The target is organic hydroperoxide resistance protein: MRSRTAPYQTQVTALGGRSGAAASADGRLKLRLDGPRDPAGKGTNPEQLFAAAYAACFLSSLQRVARDEGVELAADSNVTASVGLGERLSVLLSVDLPGVAEEEAARLAAAAHRICPYSRAIRGNVEVRLSVA

The starting antibody Fv, with heavy (H:) and light (L:) chains each numbered sequentially: VH: EVQLVQSGAEVKKPGSSVKVSCKASGYTFTYYDISWVRQAPGQGLEWMGEILAFLGTTYYAQKFQGRVTITADESTSTAYMELSSLRSEDTAVYYCAREKDNDGNLAYWGQGTLVTVSS VL: NFMLTQPHSVSESPGKTVTISCTRSSGSIRFYFVQWYQQRPGSAPTTVIYRNSSRPSGVPDRFSGSIDSSSNSASLTISGLKTEDEADYYCQSHDNSTWAMVFGGGTKLTVL

The two are predicted to dock like this:
């Protein structure tokens, strides 16, 4: 039996590709895009946008798993997503949970990786490595 | 120490249903997808679907959509696969299996449950 | 919706090398990890290769896996064949667009 809730949907339109702009229909997201090698460029790029989305989503998944296990996360808990693009994407998720023992943080990170919507979307496709600070 | 222990063999008549259980131990049940894979005598492996208990999400192979129901009971750490409207070609060994990492590798398998459909 | 095609059977003498192919019918094989499973009669499958070319602990290094993007195929290579390698071998891949795991049809390896 499939669970049904009204899915969140949003739209972002891009112009110019990697040198251009992107904006959401509701105006909350408005970005300039520049190549990472352009020394005059101040815009972001698709790899940074993917890294930001994944890091934020992964931290949310960590919070869900921690709540399930009765673990309180400090307010400065964080995730850094290091995204590389060669022939295919690669990701390193660096997890920093102040006040949580290293072994417990590693276990929480592994659990978060199994439930995170972004991790699931790239399952079997992109190698994702996990590390704990 | 990860273990998947399945229910015993069953003999069923055409048109009936079968429900196979898979009791998990040695890990946190809700955090891992459980897949169901079947194998008819002398035939290959065929993925049927999976469930992730933490999210309550299920996915079914198109071939089985409408006939298979996969469920999980967190309190007993048990997954179930129910196949309805049984036919003779559903005679097979049914396995549950779990990924080790999020890479598609089904590293842990149950012992298999033989379901025989005959009149 | 895609298929993984394997030869139905292969055979070779002890000490020799065999290669079992696995061709993906649509979509690029390089974008989704390929696993290889060994299955002996009466037993559940066991993984011999995962993530295209990695071996689980306990699997001998004479088992190797590779990807050929130009032919859209994966290969399992077993060198130094032993009689205990006689088994059925399945490739498997994943498709996130349909959230499906797909197995190849299987290859019976006979060691003569």

All structures and binding effects described here are computed predictions, and none has been measured in a laboratory.

## Step 1: Three polar contacts

H:Tyr31 packs against the target's Val65, Glu69 and Ala111 and hydrogen-bonds to Asp68 and Glu69. H:Asp33 forms a salt bridge with target Arg120, and L:His94 bonds to the Arg123 backbone. What does H:Tyr31Lys/H:Asp33Gln/L:His94Asp do?

Result: Predicted binding is greatly reduced, and no reliable pose emerges. Losing ring packing and a salt bridge together probably costs too much. The start remains the working design.

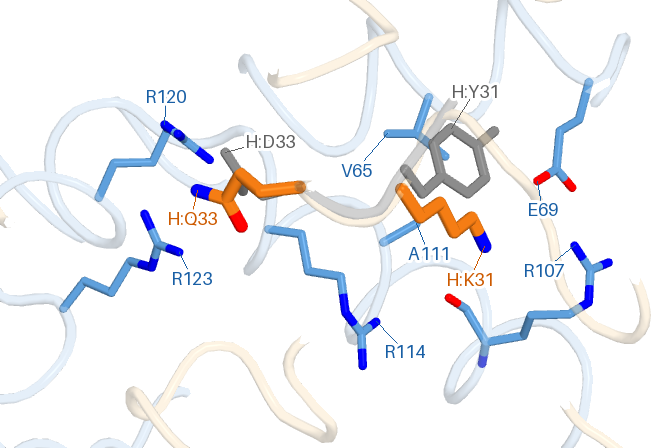
H:Tyr31Lys/H:Asp33Gln is laid onto the starting pose, with old side chains gray, new ones orange, and target residues, including Glu69 and Arg120, blue. The close-ups each come from a single predicted structure, whose polar contacts are dashed; the text counts only contacts that most of the models share.

## Step 2: A hydroxyl and a charge

H:Tyr31Phe/L:Arg30Gln keeps the ring beside target Asp68 and Glu69 but removes its hydroxyl, and replaces an arginine whose backbone bonds to target Arg88. How much does this matter?

Result: The variant scores far below the working design and cannot be placed confidently. Phenylalanine cannot make tyrosine's hydrogen bonds, a plausible cause, though the light-chain replacement may contribute.

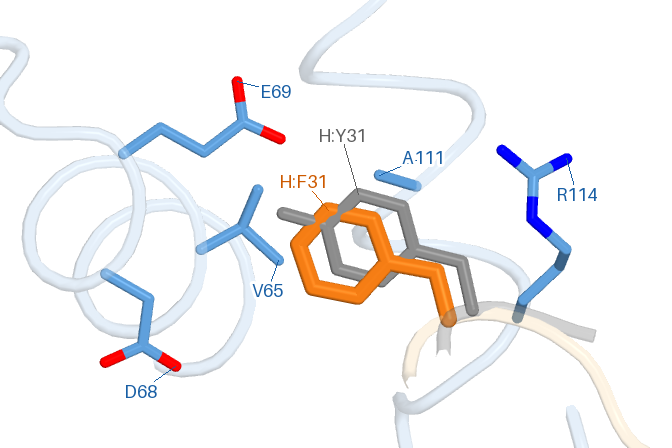
H:Tyr31Phe is shown with target Val65, Asp68 and Glu69.

## Step 3: Beside two arginines

H:Leu52 rests against target Arg120, while H:Lys100 only grazes target Arg114. How do a ring and an acid fare there, in H:Leu52Phe/H:Lys100Asp?

Result: The pair is predicted to diminish binding and is dropped. An acid near arginine sounds attractive, but without a dependable pose the contacts cannot explain the decline.

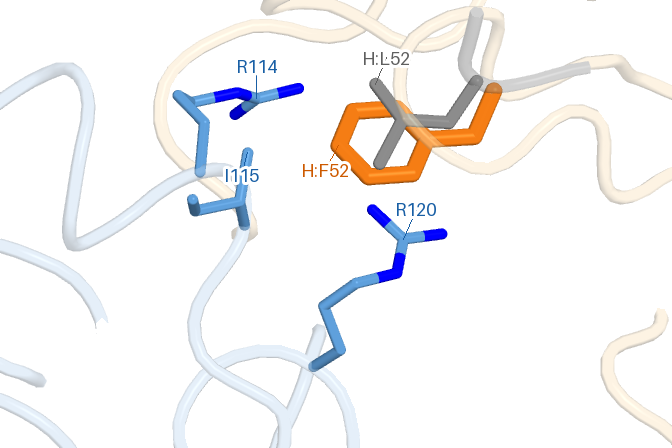
H:Leu52Phe appears with target Arg114, Ile115 and Arg120.

## Step 4: Along a target loop

L:Phe33 lies along the target loop from Gly124 to Glu127, its backbone bonded to that of Gly124. H:Asp101 has no lasting contact. What follows from H:Asp101Gly/L:Phe33Gln?

Result: These replacements are expected to reduce affinity sharply, and neither is kept. The pose is uncertain, but glutamine may cover the target loop poorly, and glycine may loosen CDR-H3.

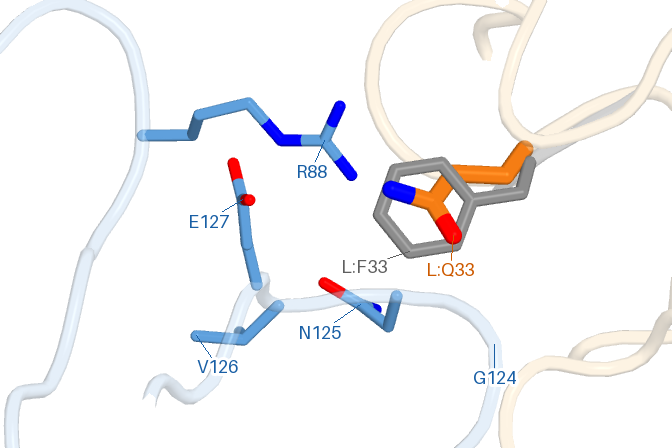
L:Phe33Gln is laid onto the starting pose beside target Gly124 to Glu127.

## Step 5: Around Arg123

Target Arg123 forms a salt bridge with H:Glu99 and also sits against L:His94. What if H:Glu99Trp/L:His94Asp puts a ring where the acid is, and an acid where the ring is?

Result: The exchange is predicted to be harmful and is set aside. No trustworthy pose is available, though the new aspartate may be badly placed to replace the glutamate's bridge.

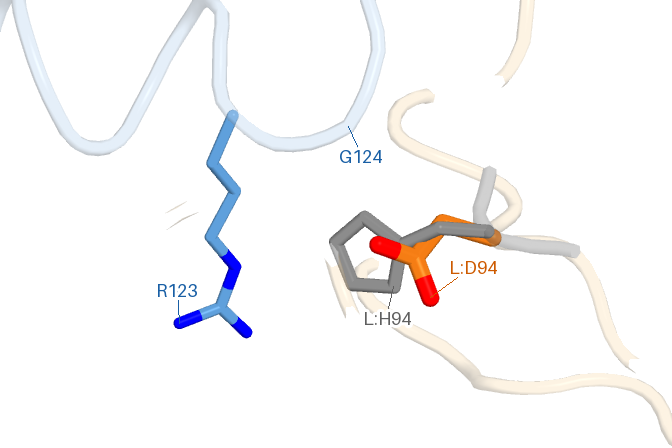
L:His94Asp is drawn with target Arg123 and Gly124.

## Step 6: Hydrophobic shapes

H:Leu52Ile/L:Phe33Leu keeps both side chains hydrophobic, the first facing target Arg120 and the second the Gly124 loop. Are they interchangeable with the originals?

Result: Predicted binding falls steeply, with no settled pose, so the working design stands. Shape probably matters at one or both sites, since isoleucine branches nearer the backbone and leucine lacks a flat face.

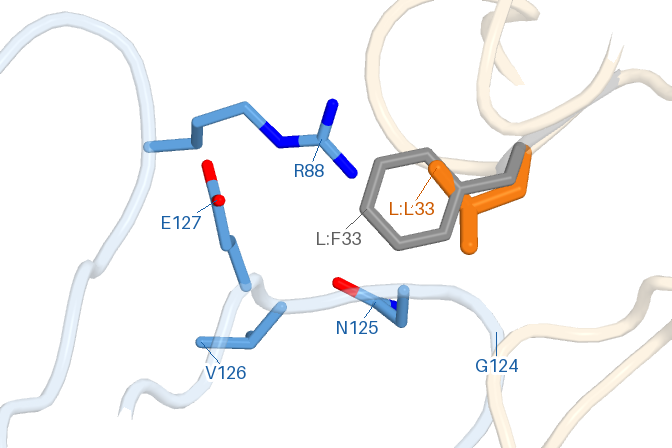
L:Phe33Leu is overlaid on the starting pose near target Arg88 and Gly124 to Glu127.

## Step 7: Two tyrosines

H:Phe54 leans on target Asp68 and Ile115, and L:His94 contacts target Arg123 through packing and a bond to its backbone. What happens with H:Phe54Tyr/L:His94Tyr?

Result: Predicted binding is improved, and both replacements enter the working design. H:Tyr54 still packs against Ile115 and adds hydrogen bonds to target Arg64 and Asp68, while L:Tyr94 bonds to Arg123. Elsewhere, H:Asp33 and H:Asp101 gain salt bridges to target Arg123 and Arg114, respectively, while H:Glu50 loses its bridge to Arg120. Rings with polar tips seem to suit these charged surroundings, although neither tyrosine can be credited alone.

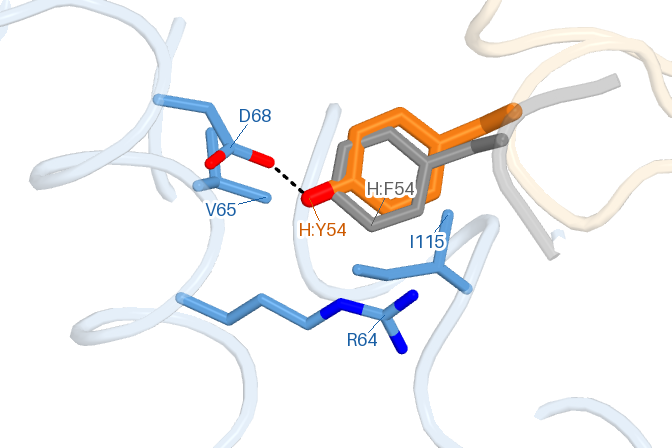
H:Phe54Tyr is shown among target Arg64, Asp68 and Ile115.

## Step 8: One ring in, one out

In the working design, H:Leu55 touches target Met1, and L:Tyr32 merely brushes target Arg88, Gly124 and Asn125. How does H:Leu55Tyr/L:Tyr32Asn compare?

Result: It scores far above the working design and takes its place. H:Tyr55 packs against target Ile115 and hydrogen-bonds to its backbone, while L:Asn32 stays marginal. H:Asn102 also shifts a hydrogen bond from the target backbone at His113 to that at Ser119. The anchor on Ile115 is the likelier cause, though it is not tested separately.

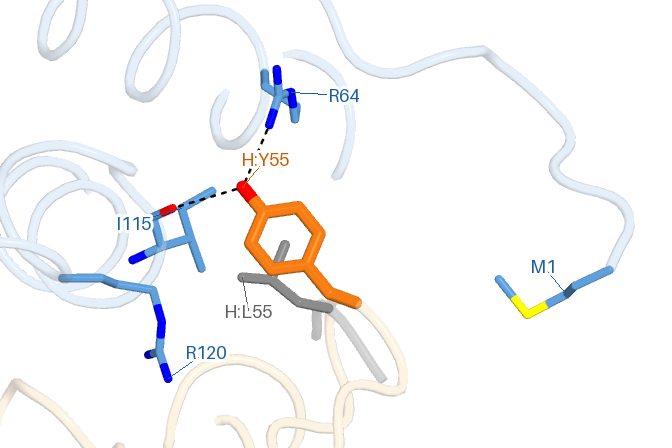
H:Leu55Tyr appears with target Met1, Arg64 and Ile115.

## Step 9: Smaller side chains

H:Tyr54 meets target Arg64 and Ile115 and bonds to Asp68, while L:Phe33 still covers the Gly124 loop. What is the effect of H:Tyr54Leu/L:Phe33Thr?

Result: The pair is predicted to be very harmful and is discarded. There is no convincing pose to inspect, but removing two rings and the tyrosine's bond to Asp68 probably leaves both patches poorly filled.

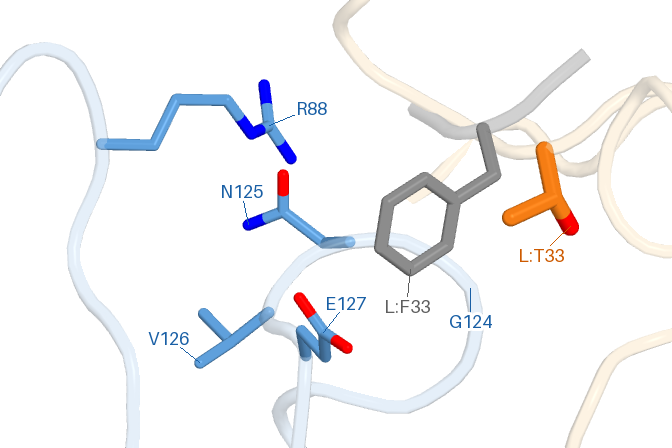
L:Phe33Thr is drawn beside target Gly124 to Glu127.

## Step 10: Two asparagines

H:Asn102 packs against target His113 and Arg123 and bonds to Arg114 and the backbones of Ser119 and Gly124. L:Asn32 hardly reaches the target. Where does H:Asn102Ile/L:Asn32Tyr lead?

Result: Predicted binding is reduced, so both asparagines stay. H:Ile102 packs against His113, Arg120 and Arg123 but makes none of those hydrogen bonds, and the restored tyrosine remains peripheral. Packing alone appears to be a poor substitute for the polar network.

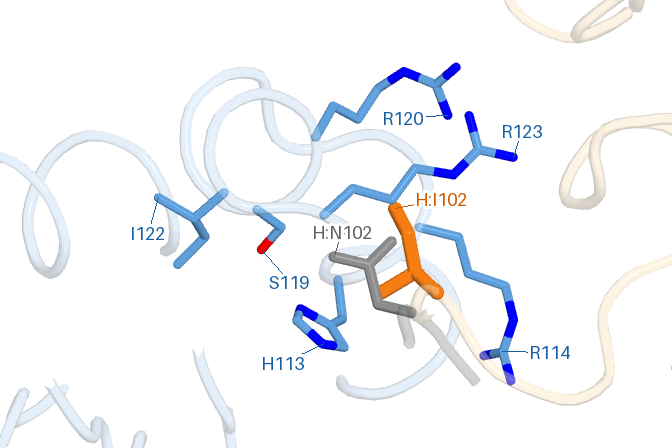
H:Asn102Ile is shown with target His113, Arg114, Ser119 and Arg123.

## Step 11: Two light-chain loops

L:Asn52 lightly touches target Arg88, and L:Tyr94 lies against target Arg123. What comes of L:Asn52Asp/L:Tyr94Gln?

Result: The combination is predicted to diminish binding greatly and is not retained. L:Asp52 does form a salt bridge with Arg88, but L:Gln94 scarcely reaches Arg123, and L:Asn96 loses its bond to the target's Ala121 backbone. The new charge pair apparently cannot offset the losses around Arg123.

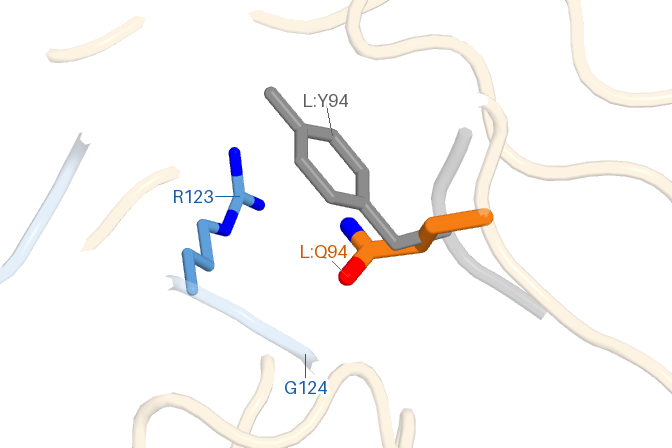
L:Tyr94Gln appears beside target Arg123 and Gly124.

## Step 12: Within CDR-H2

H:Glu50 pairs its charge with target Arg123, while H:Leu52 contacts target Arg120. How does the design respond to H:Glu50Pro/H:Leu52Ile?

Result: It scores far below the working design, which is kept. H:Pro50 makes no stable contact, and H:Ile52 only skims Arg120. The lost bridge and looser packing probably both count, and proline may also distort the strand.

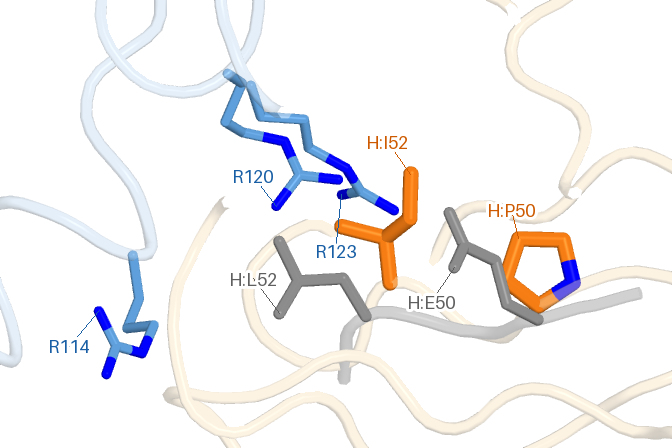
H:Glu50Pro/H:Leu52Ile is drawn with target Arg114, Arg120 and Arg123.

## Step 13: At the rim

H:Thr30, H:Gly56 and L:Trp99 have no persistent target contact in the working design. Does H:Thr30Lys/H:Gly56Asp/L:Trp99Asn make a difference?

Result: The trio is expected to enhance affinity and joins the working design. H:Lys30 just reaches target Asp68 and Glu69, and the other two still lack stable contacts. Longer-range charge attraction might help, but direct contacts do not explain the gain.

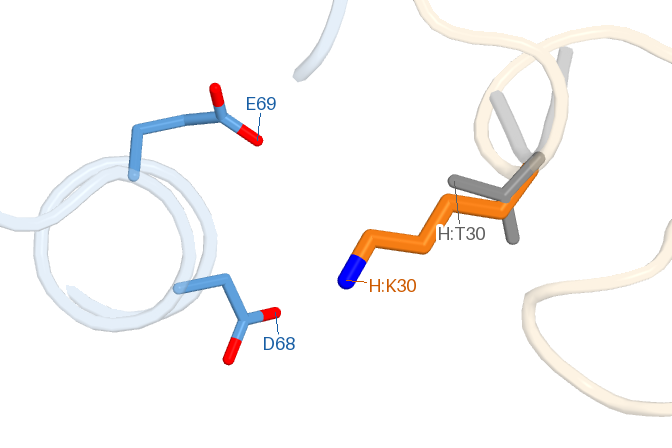
H:Thr30Lys is shown near target Asp68 and Glu69.

## Step 14: The arginine cluster

H:Leu52 sits against target Arg120, H:Glu99 packs against Arg114 and bridges to it and Arg123, and L:Tyr94 bonds to Arg123 while touching Gly124. What about H:Leu52Tyr/H:Glu99Asp/L:Tyr94Phe?

Result: Predicted binding is reduced, and the replacements are left out. H:Tyr52 gains bonds to the target backbone at Arg114 and Ile115. H:Asp99 keeps both bridges but loses its packing, L:Phe94 lacks the Arg123 bond, and L:Asn96 releases target Ala121. These losses may outweigh the additions.

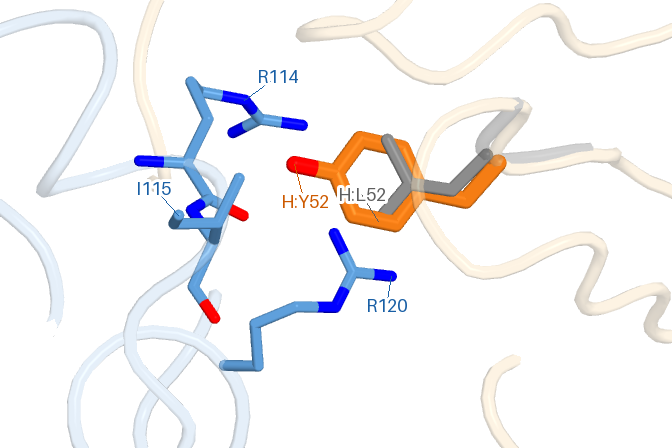
H:Leu52Tyr appears with target Arg114, Ile115 and Arg120.

The best design overall comes from step 13 and scores far above the start. It carries H:Thr30Lys/H:Phe54Tyr/H:Leu55Tyr/H:Gly56Asp and L:Tyr32Asn/L:His94Tyr/L:Trp99Asn, and its interface is predicted with confidence.

Its sequence is: VH: EVQLVQSGAEVKKPGSSVKVSCKASGYTFKYYDISWVRQAPGQGLEWMGEILAYYDTTYYAQKFQGRVTITADESTSTAYMELSSLRSEDTAVYYCAREKDNDGNLAYWGQGTLVTVSS VL: NFMLTQPHSVSESPGKTVTISCTRSSGSIRFNFVQWYQQRPGSAPTTVIYRNSSRPSGVPDRFSGSIDSSSNSASLTISGLKTEDEADYYCQSYDNSTNAMVFGGGTKLTVL

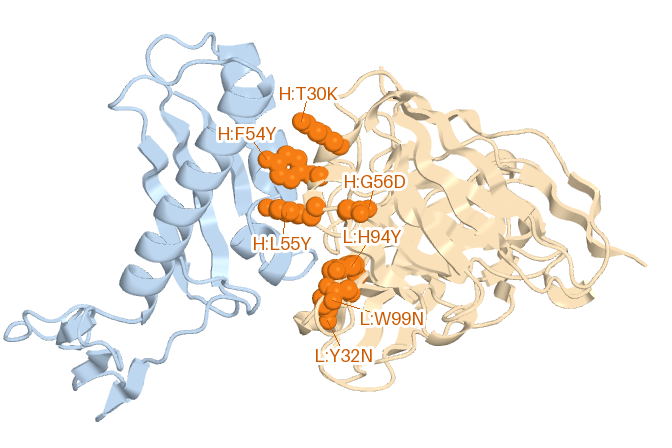
The whole complex is shown with the target pale blue, the binder pale orange, and side chains that differ from the start as orange spheres.

What, then, does this target want? The predictions favor acids at H:33, H:50 and H:99, facing the target's Arg114, Arg120 and Arg123, supported by leucine at H:52, asparagine at H:102 and tyrosine at L:94. Against the target helices bearing Asp68, Glu69 and Ile115, they favor tyrosines at H:31, H:54 and H:55, which both pack and hydrogen-bond. Along the target's Gly124 loop they favor phenylalanine at L:33, with L:Arg51 pairing with Glu127.

Because the replacements come in groups, each individual preference is an inference. Taken together, the predictions argue against shrinking these rings, removing their bonding hydroxyls, reshaping H:Leu52, or trading the polar partners of the arginine cluster for hydrophobic side chains.